Interviewer: The target is a bacterial phospholipid-binding protein of the PBP family: MLGATANALELRSAAFAGQAAIPGVYTCTGENISPPLSWTGVPATAESLVLTLTDPDAPAGTWVHWLLYNLPPRLPGLPEKLTKLPPDSGSGRNSWGVTGYGGPCPPSGTHRYIFRLFALDRRLDFSRPPGAEQLRRAMRGHILDRAELLGRYRK

The starting design is a 79-residue minibinder: MTYEEFKKQVIKNLGLDPEKANKGPDEHNEKFKKKTGITYQDLAEASEKGIPIEDPQKALTELQKLFIELYEKEQKENQ

Predicted complex (target, then binder):
Amino acid sequence: MLGATANALELRSAAFAGQAAIPGVYTCTGENISPPLSWTGVPATAESLVLTLTDPDAPAGTWVHWLLYNLPPRLPGLPEKLTKLPPDSGSGRNSWGVTGYGGPCPPSGTHRYIFRLFALDRRLDFSRPPGAEQLRRAMRGHILDRAELLGRYRK
Amino acid sequence: MTYEEFKKQVIKNLGLDPEKANKGPDEHNEKFKKKTGITYQDLAEASEKGIPIEDPQKALTELQKLFIELYEKEQKENQ
């Protein structure tokens, strides 16, 4: 039997519970700052972390709100209102075509907003900020574990 | 990326009709510049090149709001 037992990678926020509403301060209707995030269970062999925020409920398909890569594997979380990236980490282009955190901003209805944390067995190398597809392709075959934190928001 | 490439990506990402939505991004870029002091293209280039801008979170917030306005306008015109 293979040791397919899941690592205990877990992603949480002090600001909202999984499946719960994301507070307005983290959305385009408020200050639009990033929420505090914390995680545990990063595999000892991890060389980097990737954090994404996506909205699968957008009209034209999945909308990318935030991409961070090459986060230090021993980093235990991110502060609220992240303005300065951790050393040697990078930011990718969201679906607005720019880097940075774009908070929940649904045009109508309640949308799901999925934070995902990926532990990778390597660091990634990009000459300029990657888009989501570039990041996904670079991660393929290198993901040691992943975790999700789902929030909801309606304006 | 060039502004024209960005414009095509906005239209695609929002699921808009390319033939009907051609002027929408231009109009909203003008509103964006009035609110933030820079064009959307300036923001995108700064992001790509890692050039600092004043209050980048405010600029992104205004961009998000304008994308919503563009989407809503195009939905009403397609009704």
């Amino acid at each position: 039997m293979l040791g397919a037992t899941a690592n205990a990678l877990e992603l949480r926020s002090a600001a909202f519970a999984g499946q719960a509403a994301i507070p307005g301060v983290y959305t385009c209707t408020g200050e639009n700052i990033s929420p505090p995030l914390s995680w545990t269970g990063v595999p000892a062999t991890a060389e980097s972390l990737v954090l994404t925020l996506t909205d699968p409920d957008a009209p034209a398909g999945t909308w990318v709100h935030w991409l961070l890569y090459n986060l230090p594997p021993r980093l235990p979380g991110l502060p609220e209102k992240l303005t300065k990236l951790p050393p040697d980490s990078g930011s990718g282009r969201n679906s607005w075509g720019v880097t940075g955190y774009g908070g929940p901003c649904p045009p109508s209805g309640t949308h799901r907003y999925i934070f995902r944390l990926f532990a990778l067995d390597r660091r990634l190398d990009f000459s300029r900020p990657p888009g989501a597809e570039q990041l996904r392709r670079a991660m393929r075959g290198h993901i040691l574990d992943r975790a999700e934190l789902l929030g909801r928001y309606r304006k | 990326m060039t502004y024209e490439e960005f414009k095509k990506q906005v239209i695609k990402n929002l699921g808009l009709d390319p033939e009907k939505a051609n002027k929408g991004p231009d109009e909203h870029n003008e509103k964006f510049k009035k609110k933030t002091g820079i064009t959307y293209q300036d923001l995108a280039e700064a992001s790509e090149k890692g050039i600092p801008i004043e209050d980048p979170q405010k600029a992104l917030t205004e961009l998000q709001k304008l994308f919503i306005e563009l989407y809503e306008k195009e939905q009403k015109e397609n009704q």

How does it sit?

Designer: Every structure here is predicted, and every verdict on binding is computed from those structures rather than measured. The binder's fourth helix lies across target loops, with L60, L63, Q64 and F67 gathered around target W96. Its third helix meets target V98, T99 and R128, and its first rests against target W63.

Interviewer: Take F to L at position 6 and I to V at 68. Binder F6 grazes target W96, and I68 touches target C105 and P107. Would this variant hurt the binder's grip?

Designer: No, it is predicted to improve it, and becomes the incumbent, the design that carries forward. V68 keeps target P107, while L6 has no lasting contact. The contacts don't explain the gain, and neither edit can be credited alone.

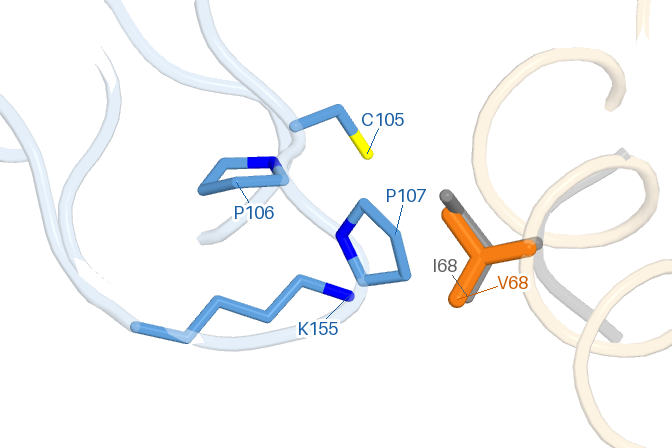
I to V at 68 beside target C105 and P107, with the old side chain gray, the new one orange and target residues blue. Here and below, any dashes link polar atoms that lie close in one sampled model; the text counts only contacts that most of the models share.

Interviewer: Now Q to F at position 41 and Q to K at 57. Q41 has no regular partner, while Q57 hydrogen-bonds to the target backbone at N32 and Y101. Is the interaction likely to be reinforced?

Designer: No, likely badly undermined, with no reliable pose emerging. Lysine may be unable to replace an amide that both donates and accepts hydrogen bonds.

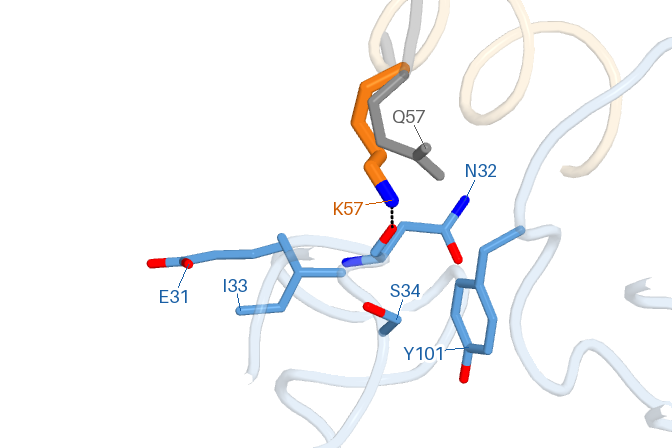
Q to K at 57 near target N32 and Y101.

Interviewer: Consider N to F at position 13 and T to Y at 61. N13 touches target W63 and bonds to the S95 backbone; T61 bonds to target N32. Would these be expected to raise or lower binding?

Designer: They are predicted to lower it sharply. F13 meets target A58 and W63, and Y61 meets target C28, G30 and N32. Both original hydrogen bonds disappear, which may outweigh the new contacts.

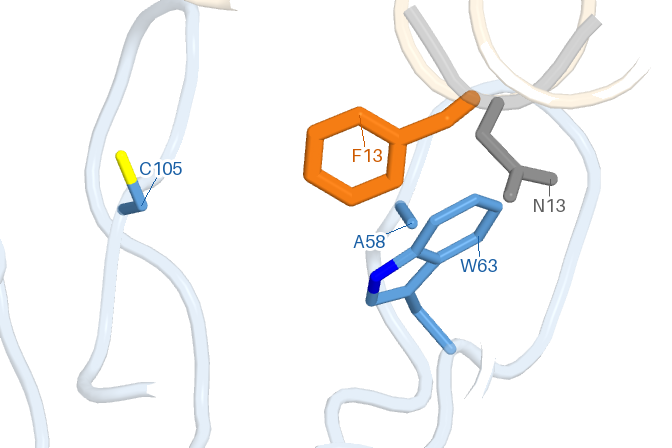
N to F at 13 near target A58 and W63, with the old binder laid onto the new pose.

Interviewer: What about L to K at position 43 and V to L at 68? They rest on target V98 and P107, respectively. Would the grip suffer?

Designer: Yes, predicted binding weakens greatly, and the placement becomes uncertain. A charge against the target's nonpolar V98 is a plausible cause, though leucine may also fit poorly.

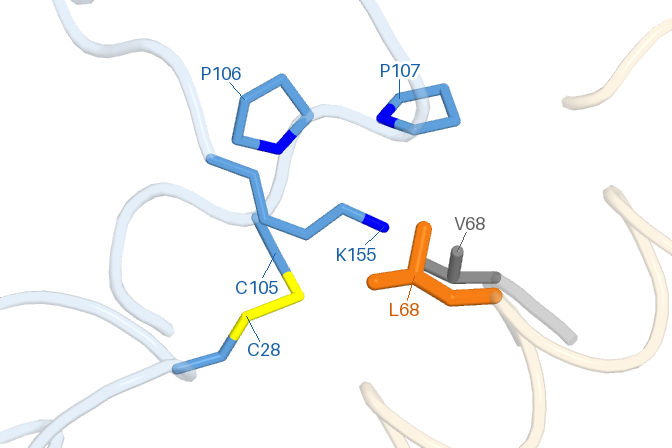
V to L at 68 near target C105 and P107.

Interviewer: Next, G to Y at position 15 and Q to Y at 64. G15 skims target A60; Q64 lies against target W96 and G102, bonding to N32 and the G103 backbone. Is reinforcement likely?

Designer: No, the interaction is likely much weaker, with no convincing pose. Tyrosine probably cannot reproduce the glutamine's bonds, and losing glycine could strain the binder's loop.

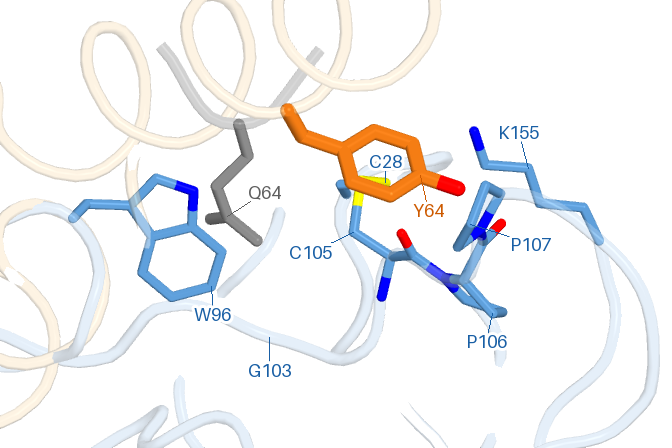
Q to Y at 64, overlaid on the earlier pose, near target W96 and G103.

Interviewer: Take S to H at position 47 and Q to L at 57. S47 nestles against target V98 and T99, bonding to the latter's backbone; Q57 bonds to target N32 and Y101. Does predicted binding rise or fall?

Designer: It most likely falls steeply. The binder finds no dependable position, perhaps because histidine crowds a close approach and leucine's side chain cannot hydrogen-bond.

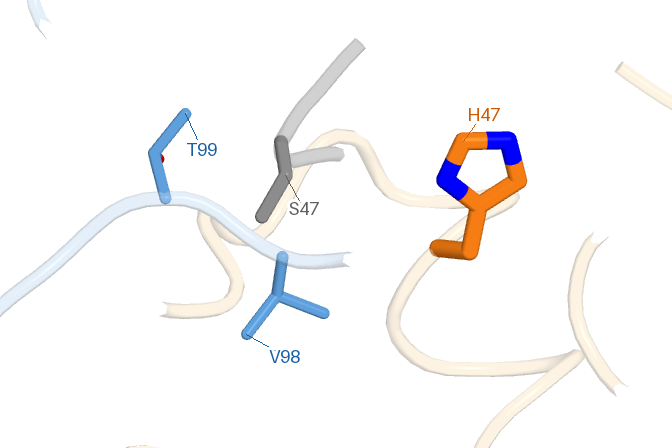
S to H at 47, overlaid on the earlier pose, near target V98 and T99.

Interviewer: And L to H at position 60 with L to M at 63? Both leucines touch target W96, and L60 also reaches V98 and G102. Would that hurt?

Designer: No, predicted binding holds about steady, and the incumbent stays. H60 keeps target W96 and hydrogen-bonds to N94, while M63 covers target W96 and V98. The pair seems to preserve the packing around the tryptophan.

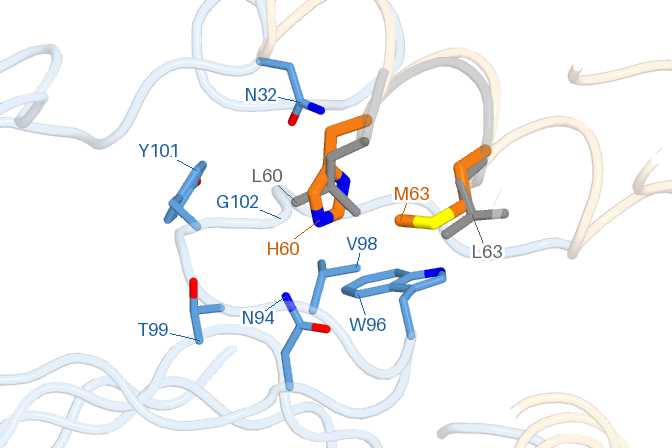
L to H at 60 and L to M at 63 near target N94, W96 and V98.

Interviewer: Suppose L to E at position 60, beside target W96, comes with F to H at 67, whose ring spans target W63 and W96. Is the interaction likely to strengthen?

Designer: No, it is likely severely undermined, and no pose is trustworthy. Burying glutamate's charge may be costly, and histidine offers the tryptophans less nonpolar surface.

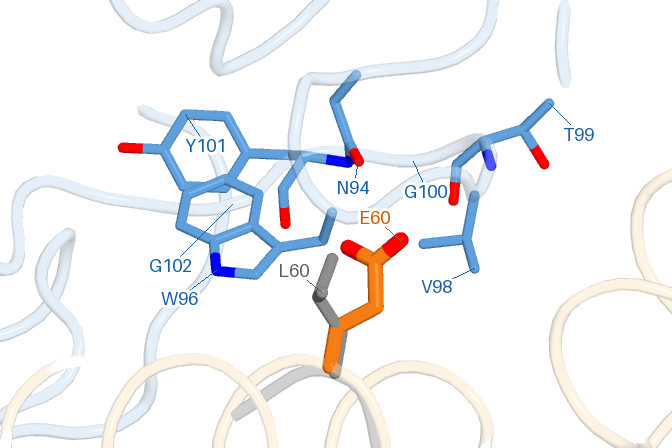
L to E at 60, overlaid on the earlier pose, near target W96, V98 and G102.

Interviewer: Now S to V at position 47 and Q to K at 64, replacing the residues bonded to the target backbone at T99 and G103. Would modelled binding go up or down?

Designer: Far down, most likely, with no settled pose. Valine lacks the hydroxyl and lysine the amide, so both polar anchors may fail.

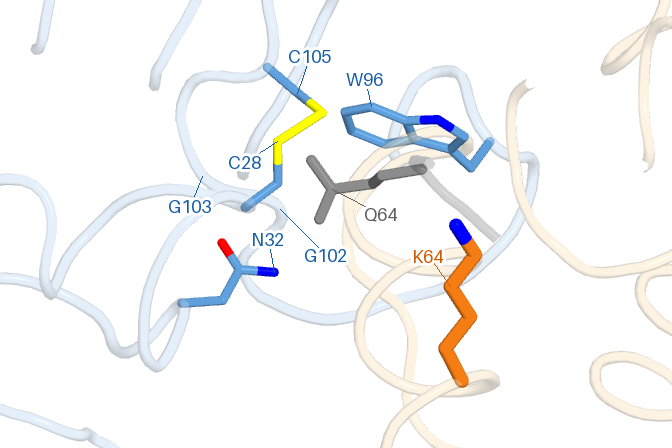
Q to K at 64, overlaid on the earlier pose, near target N32, W96 and G103.

Interviewer: Consider Q to K at position 9 and N to H at 13. Q9 brushes target G97, and N13 contacts target W63 and the S95 backbone. Would this loosen the grip?

Designer: No, it is expected to stay about the same, so neither edit is kept. K9 takes over the bond to target S95, while H13 lies against target A58 and W63. That handover may offset packing lost elsewhere.

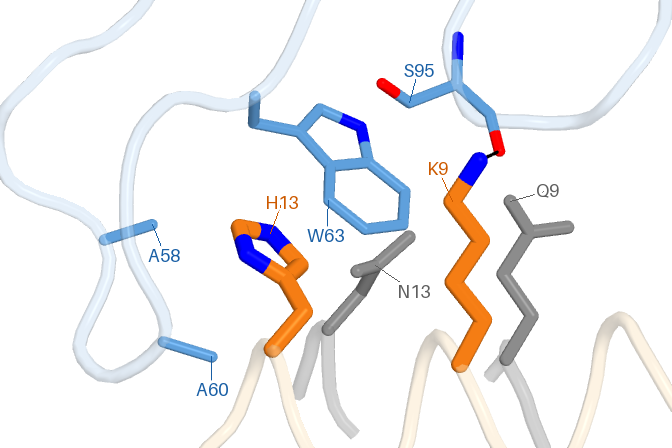
N to H at 13 and Q to K at 9 near target W63 and S95, with the old binder laid onto the new pose.

Interviewer: What of L to Y at position 63 and V to S at 68, which touch target W96 and P107, respectively? Would they reinforce the interaction?

Designer: No, they likely undermine it heavily. Y63 still meets target W96, but S68 exchanges packing on target P107 for a bond to K155, and binder N13 loses its bond to target S95. The new polar contact may be poor compensation.

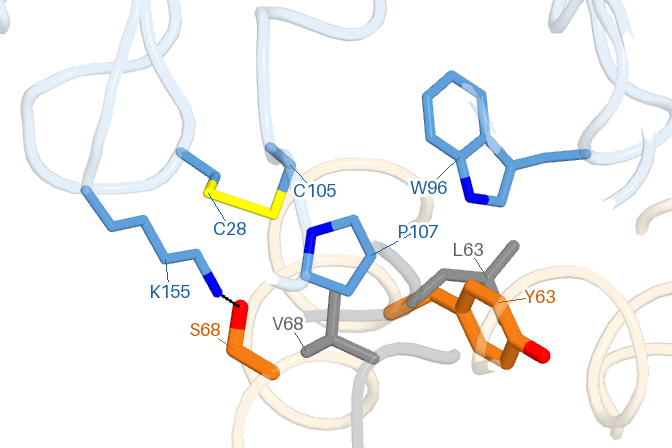
V to S at 68 and L to Y at 63 near target W96, P107 and K155.

Interviewer: Here Q to Y at position 64 accompanies E to I at 72. Q64 bridges target N32 and G103, while E72 grazes target P107. Is predicted binding higher or lower?

Designer: Much lower, most likely. Y64 bonds to the target backbone at Y101 and G102, and I72 has no stable partner. Binder S47 and Q57 each lose a backbone bond, and L60 leaves target W96, suggesting that the ring disturbs its neighbours.

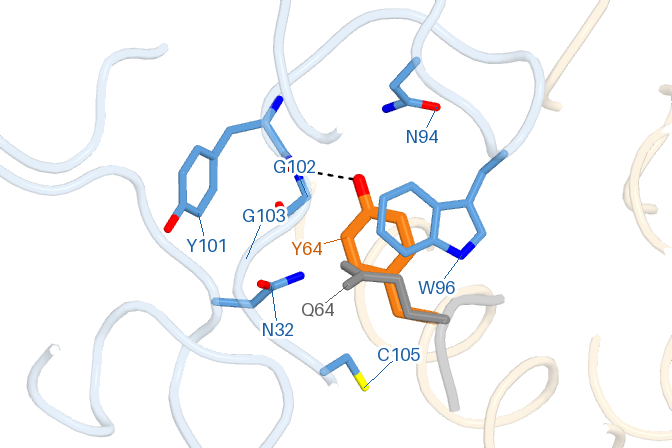
Q to Y at 64 near target W96, Y101 and G102.

Interviewer: Take Y to F at position 40 and K to L at 65. Y40 bonds to the target's W96 backbone, and K65 just reaches target C28. Would the grip suffer?

Designer: Yes, it is predicted to weaken drastically, leaving no clear pose. Losing the tyrosine hydroxyl is a plausible reason, but its effect cannot be separated from losing the lysine.

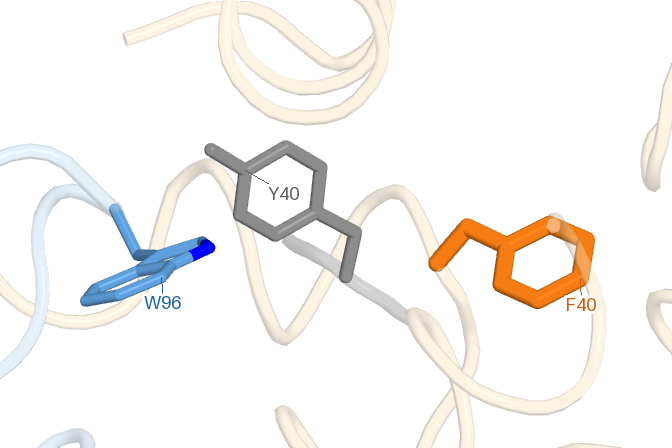
Y to F at 40 beside target W96.

Interviewer: Then S to Y at position 47, against target V98 and T99, with K to T at 65, at the edge of target C28. Is a stronger interaction likely?

Designer: No, likely a far weaker one, without a credible pose. Histidine, valine and tyrosine at 47 all appear in poor variants, suggesting limited room, although each comes with another edit.

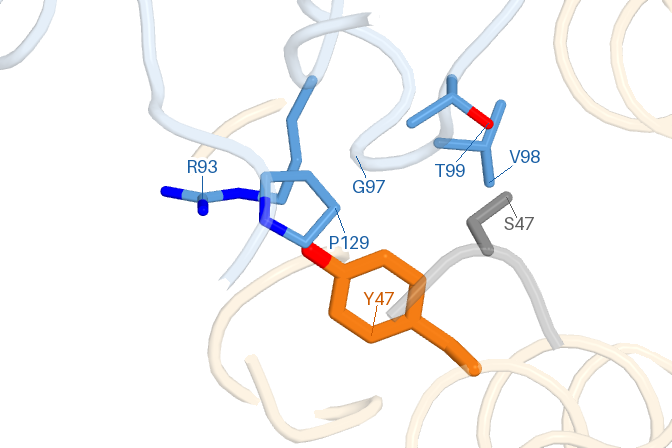
S to Y at 47, overlaid on the earlier pose, near target V98 and T99.

Interviewer: How about E to Y at position 48 and K to I at 65? E48 forms a salt bridge with target R128, and K65 skims target C28. Would binding be expected to rise or fall?

Designer: Fall a long way, most likely, with the placement unresolved. The missing salt bridge may matter, and so may K65, despite its slight contact.

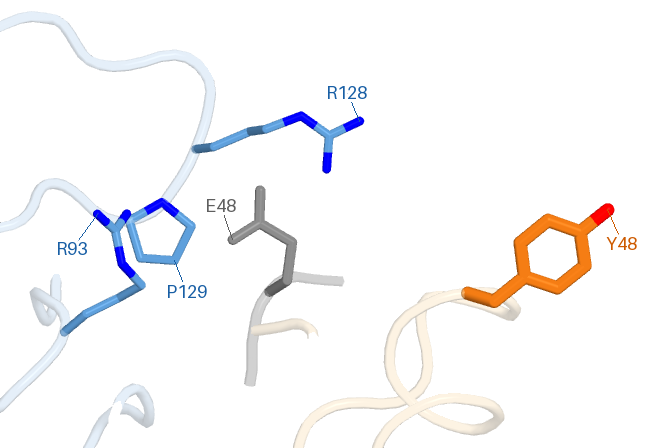
E to Y at 48, overlaid on the earlier pose, near target R93, R128 and P129.

Interviewer: Now T to Y at position 61, which bonds to target N32, and K to E at 65, near target C28. Would this hurt?

Designer: Yes, expected binding drops sharply, and no firm pose appears. Tyrosine may be too bulky to replace threonine. Every replacement of K65 also accompanies a large loss, which its contacts don't explain.

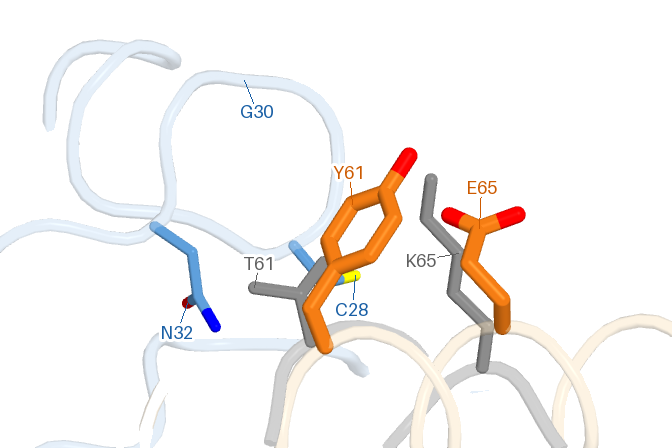
T to Y at 61 and K to E at 65 near target C28, G30 and N32.

Interviewer: Consider Q to L at position 9 and H to M at 28. Q9 brushes target G97, and binder H28 has no lasting target contact. Is the interaction likely to be reinforced?

Designer: Yes, likely greatly reinforced, and this becomes the incumbent. L9 only grazes target S95, W96 and G97, and M28 has no stable partner there. The contacts don't account for the gain; better support for the binder's fold is one possibility.

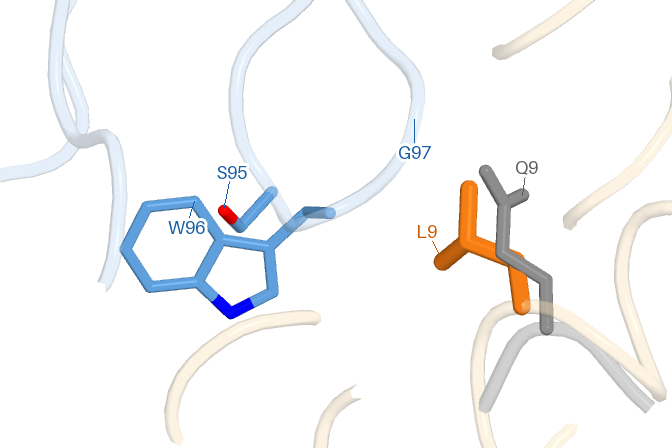
Q to L at 9 near target S95, W96 and G97.

Interviewer: From there, take L to H at position 9, beside that target loop, and E to Y at 48, the partner of target R128. Are they predicted to raise or lower binding?

Designer: Lower it, most likely. H9 bonds to the target's S95 backbone, while Y48 bonds to its G97 backbone and spreads over R93, V98, T99 and P129. These additions apparently fail to repay losing the salt bridge, the leucine, or both.

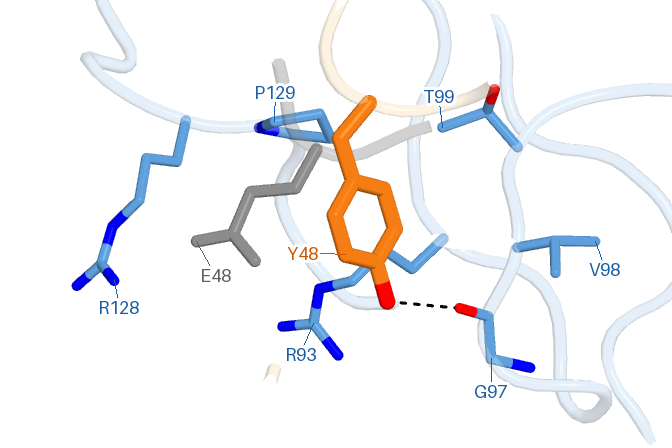
E to Y at 48 near target R93, G97 and R128.

Interviewer: What about V to S at position 68 and Y to M at 71? Both touch target P107, and Y71 also meets target P59. Would the grip suffer?

Designer: Yes, it is predicted to weaken greatly. The binder shifts, S68 bonds to target K155, and M71 retains both prolines. Proline rings probably favor nonpolar valine and a flat aromatic face over these replacements.

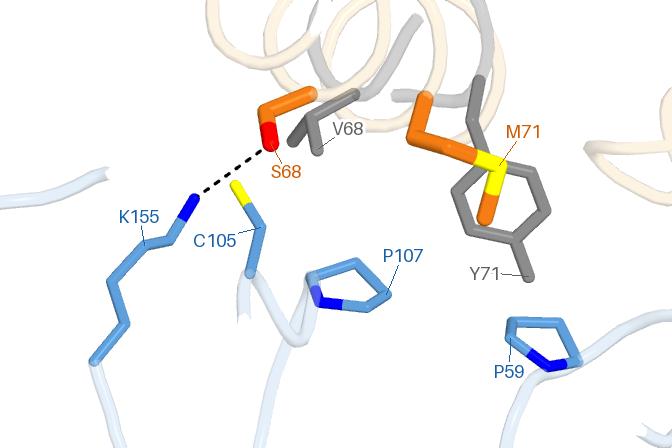
V to S at 68 and Y to M at 71 near target P59, P107 and K155.

Interviewer: Which design comes out best?

Designer: The one with F to L at 6, Q to L at 9, H to M at 28 and I to V at 68. Its modelled interface is confident, and its predicted binding far exceeds the starting design's. Its sequence is: MTYEELKKLVIKNLGLDPEKANKGPDEMNEKFKKKTGITYQDLAEASEKGIPIEDPQKALTELQKLFVELYEKEQKENQ

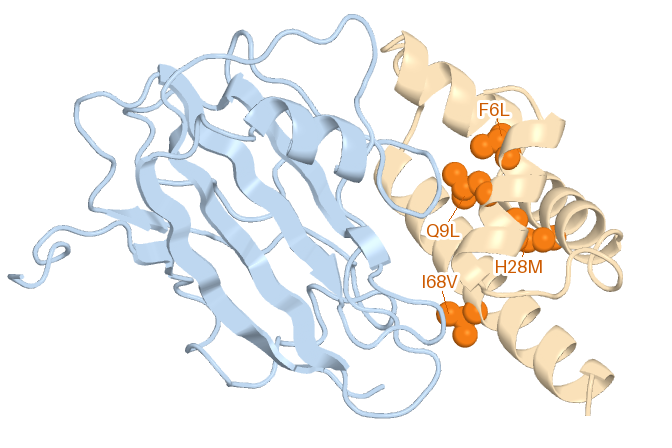
The final complex, with the target pale blue, the binder pale orange and side chains changed from the start as orange spheres.

Interviewer: So what does this target want from a binder?

Designer: The predictions favor nonpolar cover for the target's tryptophans: binder L60, L63 and F67 around target W96, and binder L14 and F67 against target W63. Histidine at 60 with methionine at 63 is tolerated. Binder L43 covers target V98, while V68 and Y71 suit the target's prolines.

Around that packing, they favor well-fitted polar groups. Binder N13, Y40, S47, Q57 and Q64 bond to the target backbone, T61 and Q64 to target N32, and E48 pairs with target R128.

They disfavor larger residues at 47, tyrosine at 61, 63 or 64, charges at 43, 57, 60 or 64, serine at 68, and replacing K65. Because the edits come in pairs, each warning is an inference. The predicted gains come from aliphatic side chains at the rim or away from the interface, with the central packing and hydrogen bonds left intact.